Tuning a nanobody against an ATP-grasp protein

The target is an ATP-grasp domain-containing protein from Texcoconibacillus texcoconensis.

Target sequence: MGYPSKMGNFSLMNNRKSLQPYLPTTASFNKNTMWNLMDQYSELIIKPSFSRWGENIYKLSHVSDEKYEIQNEDIVKTIEGKEETIEYFRKKIRYVPYIIQQHIPLAKINGRPFDIRVMVQRRKNSHLWVVTAMIAKVAGDGYIVTNLREGRTLLNVDDAIQQSSINIENINVLISEMNSVVLMGAEQLSKSFSLPRIFGFDIGIDLHGHIWIIEGNFGPALSHFSKLENKKMYHTIIKFLNE

Starting nanobody, numbered sequentially along the chain: QVQLVESGGGLVQPGGSLRLSCAASGSDFEANSMGWYRQAPGKQRELVAHIAPVGSTVYADSVKGRFTISRDNAKNTVYLQMNSLKPEDTAVYYCNERRWKRYPGGTSGGKVEDSWGQGTQVTVSS

Predicted starting complex, target first:
Amino acid sequence: MGYPSKMGNFSLMNNRKSLQPYLPTTASFNKNTMWNLMDQYSELIIKPSFSRWGENIYKLSHVSDEKYEIQNEDIVKTIEGKEETIEYFRKKIRYVPYIIQQHIPLAKINGRPFDIRVMVQRRKNSHLWVVTAMIAKVAGDGYIVTNLREGRTLLNVDDAIQQSSINIENINVLISEMNSVVLMGAEQLSKSFSLPRIFGFDIGIDLHGHIWIIEGNFGPALSHFSKLENKKMYHTIIKFLNE
Amino acid sequence: QVQLVESGGGLVQPGGSLRLSCAASGSDFEANSMGWYRQAPGKQRELVAHIAPVGSTVYADSVKGRFTISRDNAKNTVYLQMNSLKPEDTAVYYCNERRWKRYPGGTSGGKVEDSWGQGTQVTVSS
Repeated sequence: MGYPSKMGNFSLMNNRKSLQPYLPTTASFNKNTMWNLMDQYSELIIKPSFSRWGENIYKLSHVSDEKYEIQNEDIVKTIEGKEETIEYFRKKIRYVPYIIQQHIPLAKINGRPFDIRVMVQRRKNSHLWVVTAMIAKVAGDGYIVTNLREGRTLLNVDDAIQQSSINIENINVLISEMNSVVLMGAEQLSKSFSLPRIFGFDIGIDLHGHIWIIEGNFGPALSHFSKLENKKMYHTIIKFLNE
Repeated sequence: QVQLVESGGGLVQPGGSLRLSCAASGSDFEANSMGWYRQAPGKQRELVAHIAPVGSTVYADSVKGRFTISRDNAKNTVYLQMNSLKPEDTAVYYCNERRWKRYPGGTSGGKVEDSWGQGTQVTVSS
């Protein structure tokens, strides 16, 4: 397959030891991986390998004994029994490839989780990746994903971190470390994909300021930046696309 | 076990220069963020300079343009070049290594582990 998959992208990044602490534990979804990861974590994310708009993302939580909670968008369902739980996903997933990941408890603004889109680009005939833009995406009320447009809010990254539940000592250090992580991510992806000159990273930050790569996106949409009143980041993105 | 050993501190006149070094061992140095902090008597420890694995840097406003942090991954060493020193730069300077760790099970998220050197005294006095 010539089109990048979420599992493939995580595997490429996981080949670099320095990135491993920033990658949620990720595996191809099946019965064995679901129960193995449930033994390690109390909350998991199950999502399609090839989707890009936050559709069909499930949060699976262990509540007690053999009682499990499944959330898709803002709908929550409780299922009793291990066999019933895996059968729920078999019916929903059918033959579509999915991945299963450690759930990262993202920092929140007024109870709403957020992540950060970081744009990383290189100029024509250059191997030097540069962070060109970043924006915080705050999920709609009651949602577990930030990519759905319903109720979503965009904030400057500085403002989002200041308004959030993140316990940080220095916001500039956090941003510097986030930039380092996404630049390493771009370097890893480019070892297998030599033609791309732009990636969009979705970065999560947990309560303790720990940085997580949620996703590395090929061909990222520019609309988050083109719709801002301040066009500086958008113009920077366009400059790197043309040069 | 991580060890951080600072050197290069001392007494210098205002306007002078010093270069601090911090040699790291027992860690995957090039994967980690490094930093210099300082603490003057009666004050809280404050960030002076930070350098990420890819070389991105952050400086305290009070030292911008005068101090330069750099790293040599081959020698597992981080440096702080301090120029145009002022009496208010007088402090004990500490090397910091920051590591990110994934929790292996039971709890989502990760944790930050910090290692600190013993400190080296910098005194700027006329």

Every structure here is computed, and every effect on binding is judged from those predictions rather than measured.

The first mutant combines S56A and G110A, which make for a better predicted binder. In CDR2, Ser56 only grazes the target's Ser176, whereas Ala56 rests against its Glu177. In CDR3, position 110 trades a backbone hydrogen bond to the target's Asp206 for packing on His210 and Trp212, rings that plausibly suit a methyl group. The pose also shifts, bringing the binder's Glu30 onto the target's Lys17 and Ser18 and breaking the bond from its Ser33 to Glu177. Neither change can be credited alone, and both go forward in the incumbent, the best design so far.

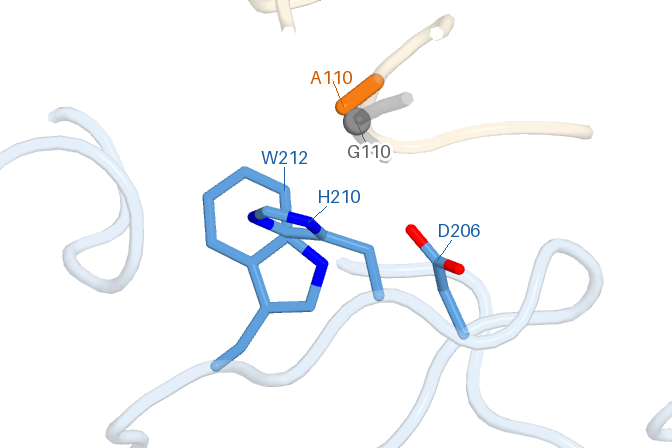
G110A beside the target's Asp206, His210 and Trp212, with the old side chain in gray, the new one in orange and target residues in blue. The close-ups each come from a single predicted structure, whose polar contacts are dashed; the description keeps to bonds found in a majority of the models.

For G109D with A110Y, the model expects binding to fall. The binder's Gly109 makes a backbone hydrogen bond to the target's Gln102, while Asp109 merely brushes His208. Tyr110 keeps the contact with the target's Trp212 but swaps His210 for His208. This stretch of CDR3 may sit too close to the target to take two larger side chains.

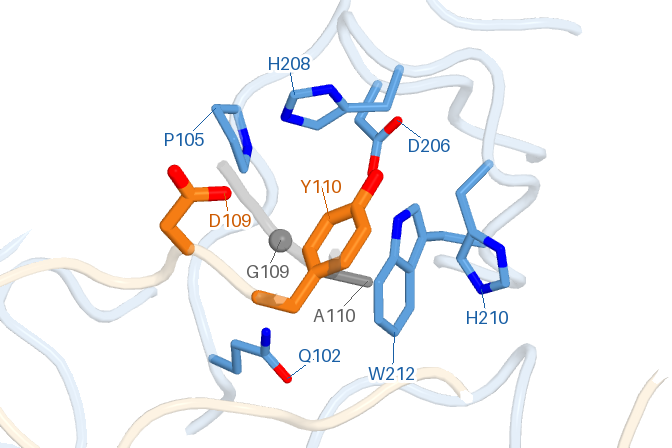
G109D and A110Y with the target's Gln102, Pro105, Asp206, His208, His210 and Trp212.

With P53K included, the binder is predicted to underperform the incumbent. Pro53, in CDR2, lies against the target's Ser18 and Tyr22 and bonds to Ser18 through its backbone. Lysine gives up Ser18 for a hydrogen bond to Tyr22, packing on Met184 and a salt bridge with Glu177. That sounds attractive, but the pose moves, and the binder's Glu30 and Ala31 lose their hold on the target's Lys17, Ser18 and Pro21. The new charge pair apparently does not repay the loss.

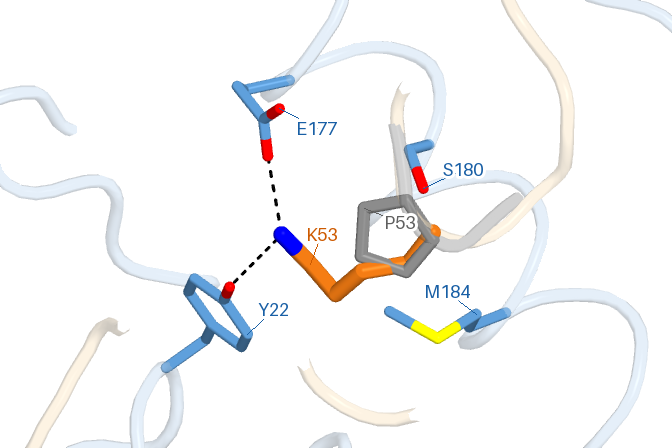
P53K with the target's Tyr22, Glu177, Ser180 and Met184, the old binder laid onto the new pose.

Against this target, W100A makes for a worse predicted binder. Trp100, in CDR3, spans the target's Pro21 and His210, and alanine reaches only His210. The loop picks up contacts with the target's Trp212 and Gln40, but Gly109 loses its bond to Gln102. A methyl group is probably a poor substitute for the broad indole ring.

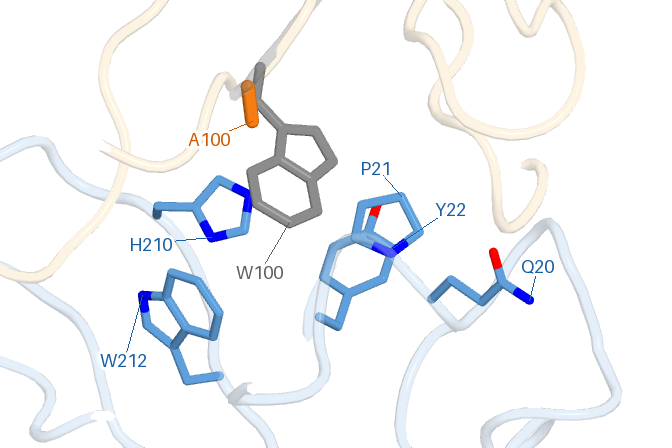
W100A among the target's Gln20, Pro21, Tyr22, His210 and Trp212.

For S33A together with V58N, the model expects binding to rise. Position 33, in CDR1, has no consistent target contact either way, and position 58, in CDR2, leans on the target's Val173 as either valine or asparagine. The differences lie in CDR3, where Trp100 gains a hydrogen bond to the target's His210 and Ala110 stops packing on it. Any benefit seems indirect and cannot be assigned to one change. Both join the incumbent.

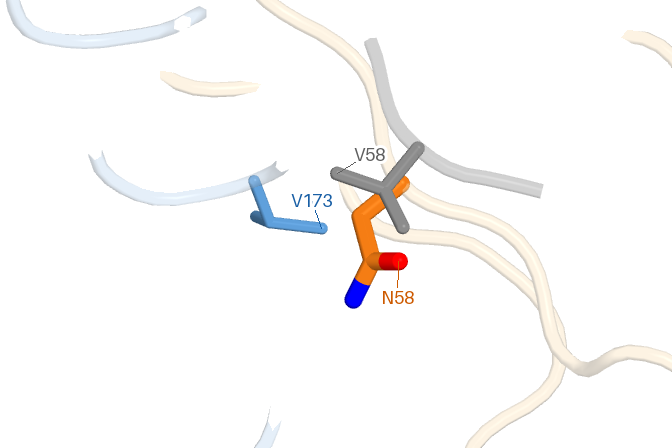
V58N next to the target's Val173.

Carrying W100R and R102V, the binder is expected to trail the incumbent. Arg100 still touches the target's His210 but lacks tryptophan's hydrogen bond to it. The binder's Arg102 bonds to the backbone of the target's Gln20 and Leu23 and packs on Tyr41 and Trp212. Valine, short and with no side-chain donor, keeps only Tyr41. The pose shifts, and the binder's Thr107 and Ser108 lose contacts with target residues 206 to 208. Either change could be responsible.

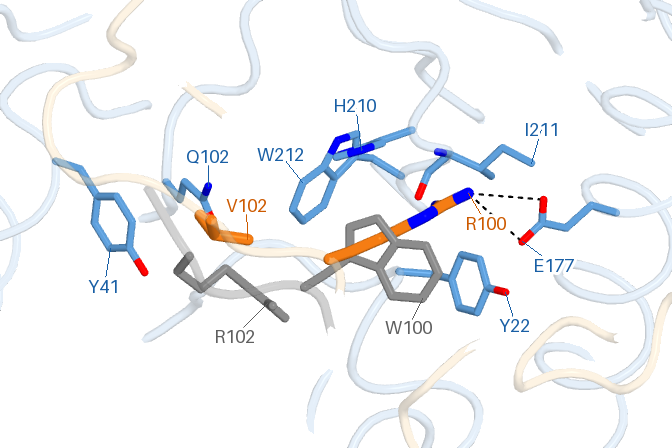
W100R and R102V with the target's Tyr22, Tyr41, Gln102, Glu177, His210, Ile211 and Trp212.

A110P makes for a weaker binder in the prediction. Ala110 sits on the target's Trp212, while proline finds no lasting contact. The binder also loses the Trp100 bond to His210, the Ser108 bond to Asp206 and the packing of Thr107 on Leu207. Losses this widespread suggest that proline's constrained backbone bends the loop away from its preferred shape.

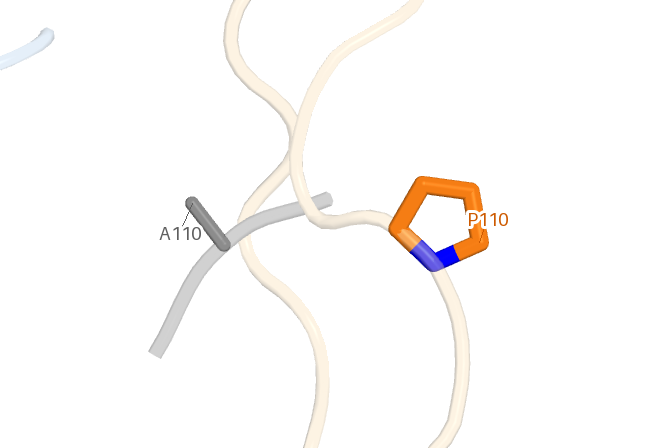
A110P, with the old binder laid onto the new pose and no target residue near enough to draw.

For G105S with S108P, the model expects binding to drop. Gly105 has no regular partner, and Ser105 gains hydrogen bonds to the backbone of the target's Asp39 and Gln40. Pro108, however, loses both of serine's contacts, a hydrogen bond to the target's Asp206 and packing on His208. The binder's Thr107 and Gly109 lose contacts too. CDR3 seems to trade its grip around Asp206 for a less useful one around Gln40.

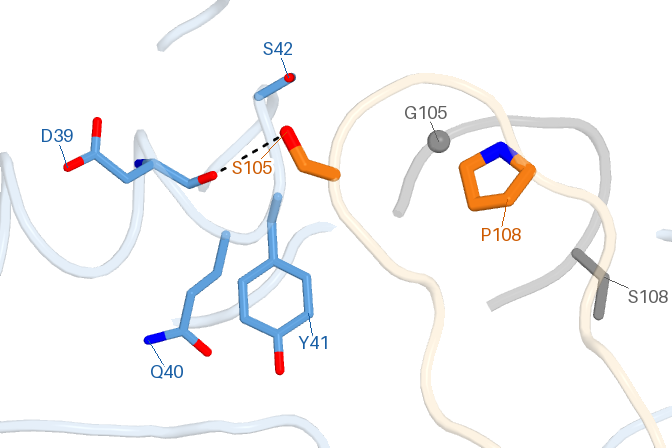
G105S and S108P with the target's Asp39, Gln40, Tyr41 and Ser42, the old binder laid onto the new pose.

As long as S108L is included, the binder is predicted to fall short of the incumbent. Leucine still packs on the target's His208, but it has no hydroxyl to offer Asp206. The binder's Gly109 also loses its backbone bond to Asp206, and Thr107 comes off Leu207. This single change suggests that a small hydrogen-bond donor at 108 helps seat its neighbours, which fits the proline result as well.

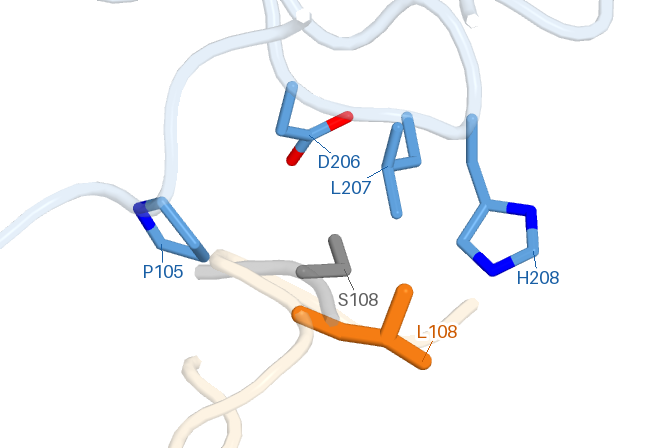
S108L beside the target's Pro105, Asp206, Leu207 and His208.

W100P makes for a far worse predicted binder. Proline touches the target's Pro21 but gives up both the packing and the hydrogen bond at His210. The damage spreads to the binder's Pro53, Arg102 and Thr107, which lose contact with Pro21, Tyr41 and Leu207 respectively. Removing the indole while also restricting the backbone may explain so large a fall.

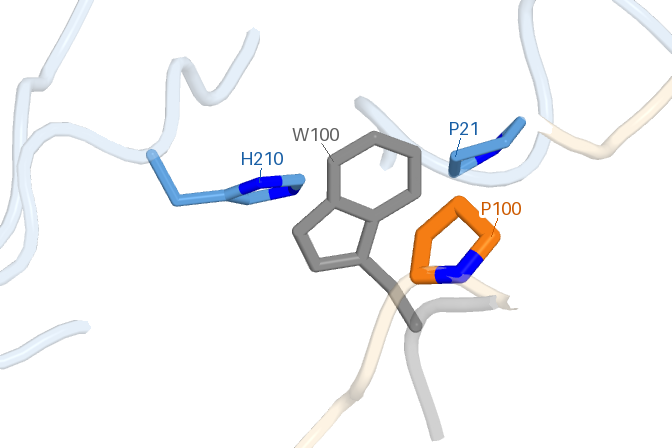
W100P with the target's Pro21 and His210.

For P53Q, the model expects binding to weaken. Glutamine retains proline's contacts with the target's Ser18, Pro21 and Tyr22 and adds a hydrogen bond to Tyr22. Elsewhere, though, the binder's Ala31 leaves Pro21 and Trp100 loses its bond to His210. Both lysine and glutamine bond to Tyr22 without helping overall, so proline's value may lie in being compact and holding CDR2 in shape.

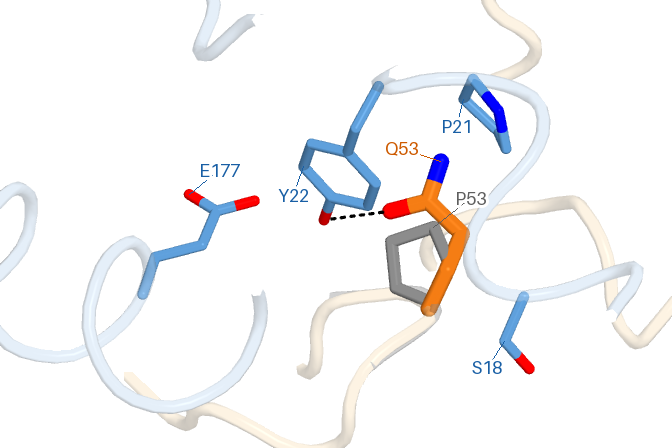
P53Q among the target's Ser18, Pro21, Tyr22 and Glu177.

With Y103I included, the binder is predicted to outbind the incumbent. Tyrosine and isoleucine at this CDR3 position both make only glancing contact with the target's Tyr41 and Gln102, so the contacts do not explain the gain. Ile103 is carried forward.

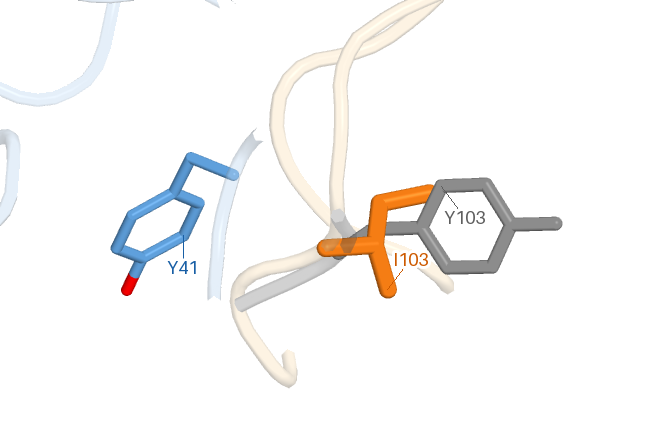
Y103I near the target's Tyr41.

Together, A52N and I103F make for a much poorer predicted binder. Ala52, in CDR2, packs on the target's Glu177, and asparagine adds a hydrogen bond to it. Phe103 stays as peripheral as isoleucine. Meanwhile each change's neighbour loses a contact: the binder's Pro53 with the target's Pro21, and its Arg102 with the target's Gln102. Added bulk at either site could be at fault, and the contacts hardly account for the size of the drop.

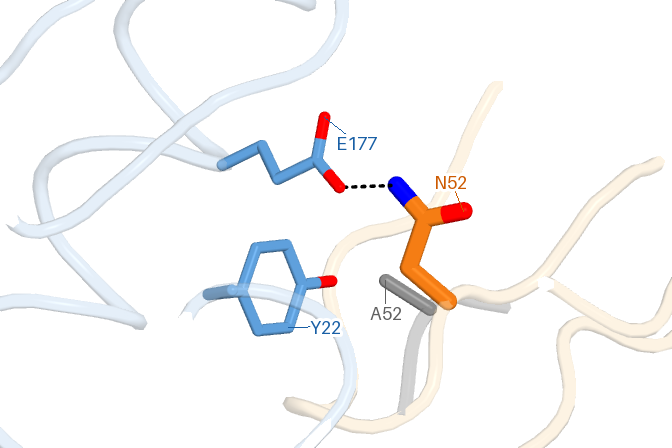
A52N with the target's Tyr22 and Glu177.

For I103V with G106S, the model expects binding to hold about level. Val103 skims the target's Tyr41 and Gln102 just as isoleucine does. Ser106 keeps glycine's faint contact with the target's Pro105 and adds an equally faint one with Leu207. The binder's Arg102 stops packing on Gln102, at little apparent cost. These two modest changes at the fringe seem tolerated, and the incumbent stays.

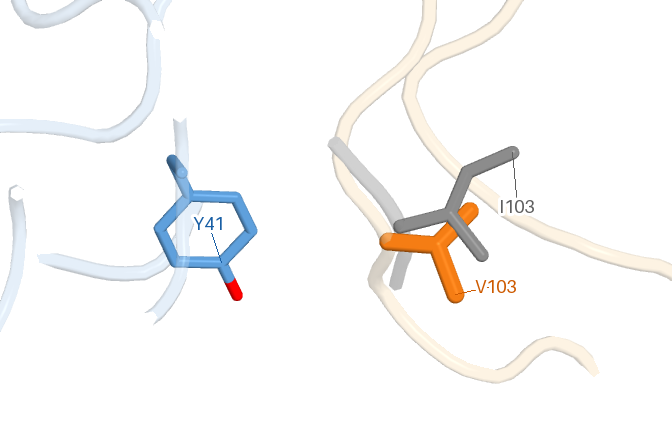
I103V near the target's Tyr41.

The best design overall carries S33A, S56A, V58N, Y103I and G110A. It is predicted to bind far better than the starting nanobody, with a confidently modelled interface.

Final sequence: QVQLVESGGGLVQPGGSLRLSCAASGSDFEANAMGWYRQAPGKQRELVAHIAPVGATNYADSVKGRFTISRDNAKNTVYLQMNSLKPEDTAVYYCNERRWKRIPGGTSGAKVEDSWGQGTQVTVSS

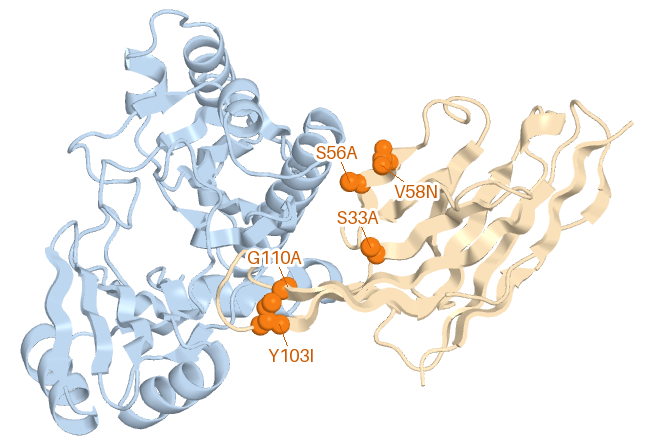
The whole final complex, with the target in pale blue, the binder in pale orange and the side chains that differ from the start as orange spheres.

So what does this target want? On its helices, the predictions favor acidic CDR1 residues near Lys17, where the binder's Asp28 forms a salt bridge and Glu30 packs while bonding to Ser18. They also favor compact, nonpolar side chains: the binder's Ala31 and Pro53 on Pro21, Val54 among Tyr22, Ser180, Val181 and Met184, and Ala52 and Ala56 against Glu177. Of these, only Pro53 is tested on its own, and it beats both longer polar replacements.

In CDR3, the predictions favor tryptophan at 100 against the target's His210, and a design that keeps Arg102 reaching the backbone of Gln20 and Leu23. The binder's Thr107, Ser108 and Gly109 form a hydrogen-bond network with the target's Asp206, Leu207, His208 and Gln102, which calls for small or polar residues, followed by alanine at 110 on Trp212. At 103, a branched aliphatic side chain appears preferable to an aromatic one, for reasons the contacts leave open.

The predictions disfavor replacing Trp100, putting proline at 100, 108 or 110, and adding bulk from 108 to 110, though some of that evidence comes from paired changes. They also caution against chasing an extra hydrogen bond or salt bridge, since several mutants gain one, lose contacts elsewhere and come out behind.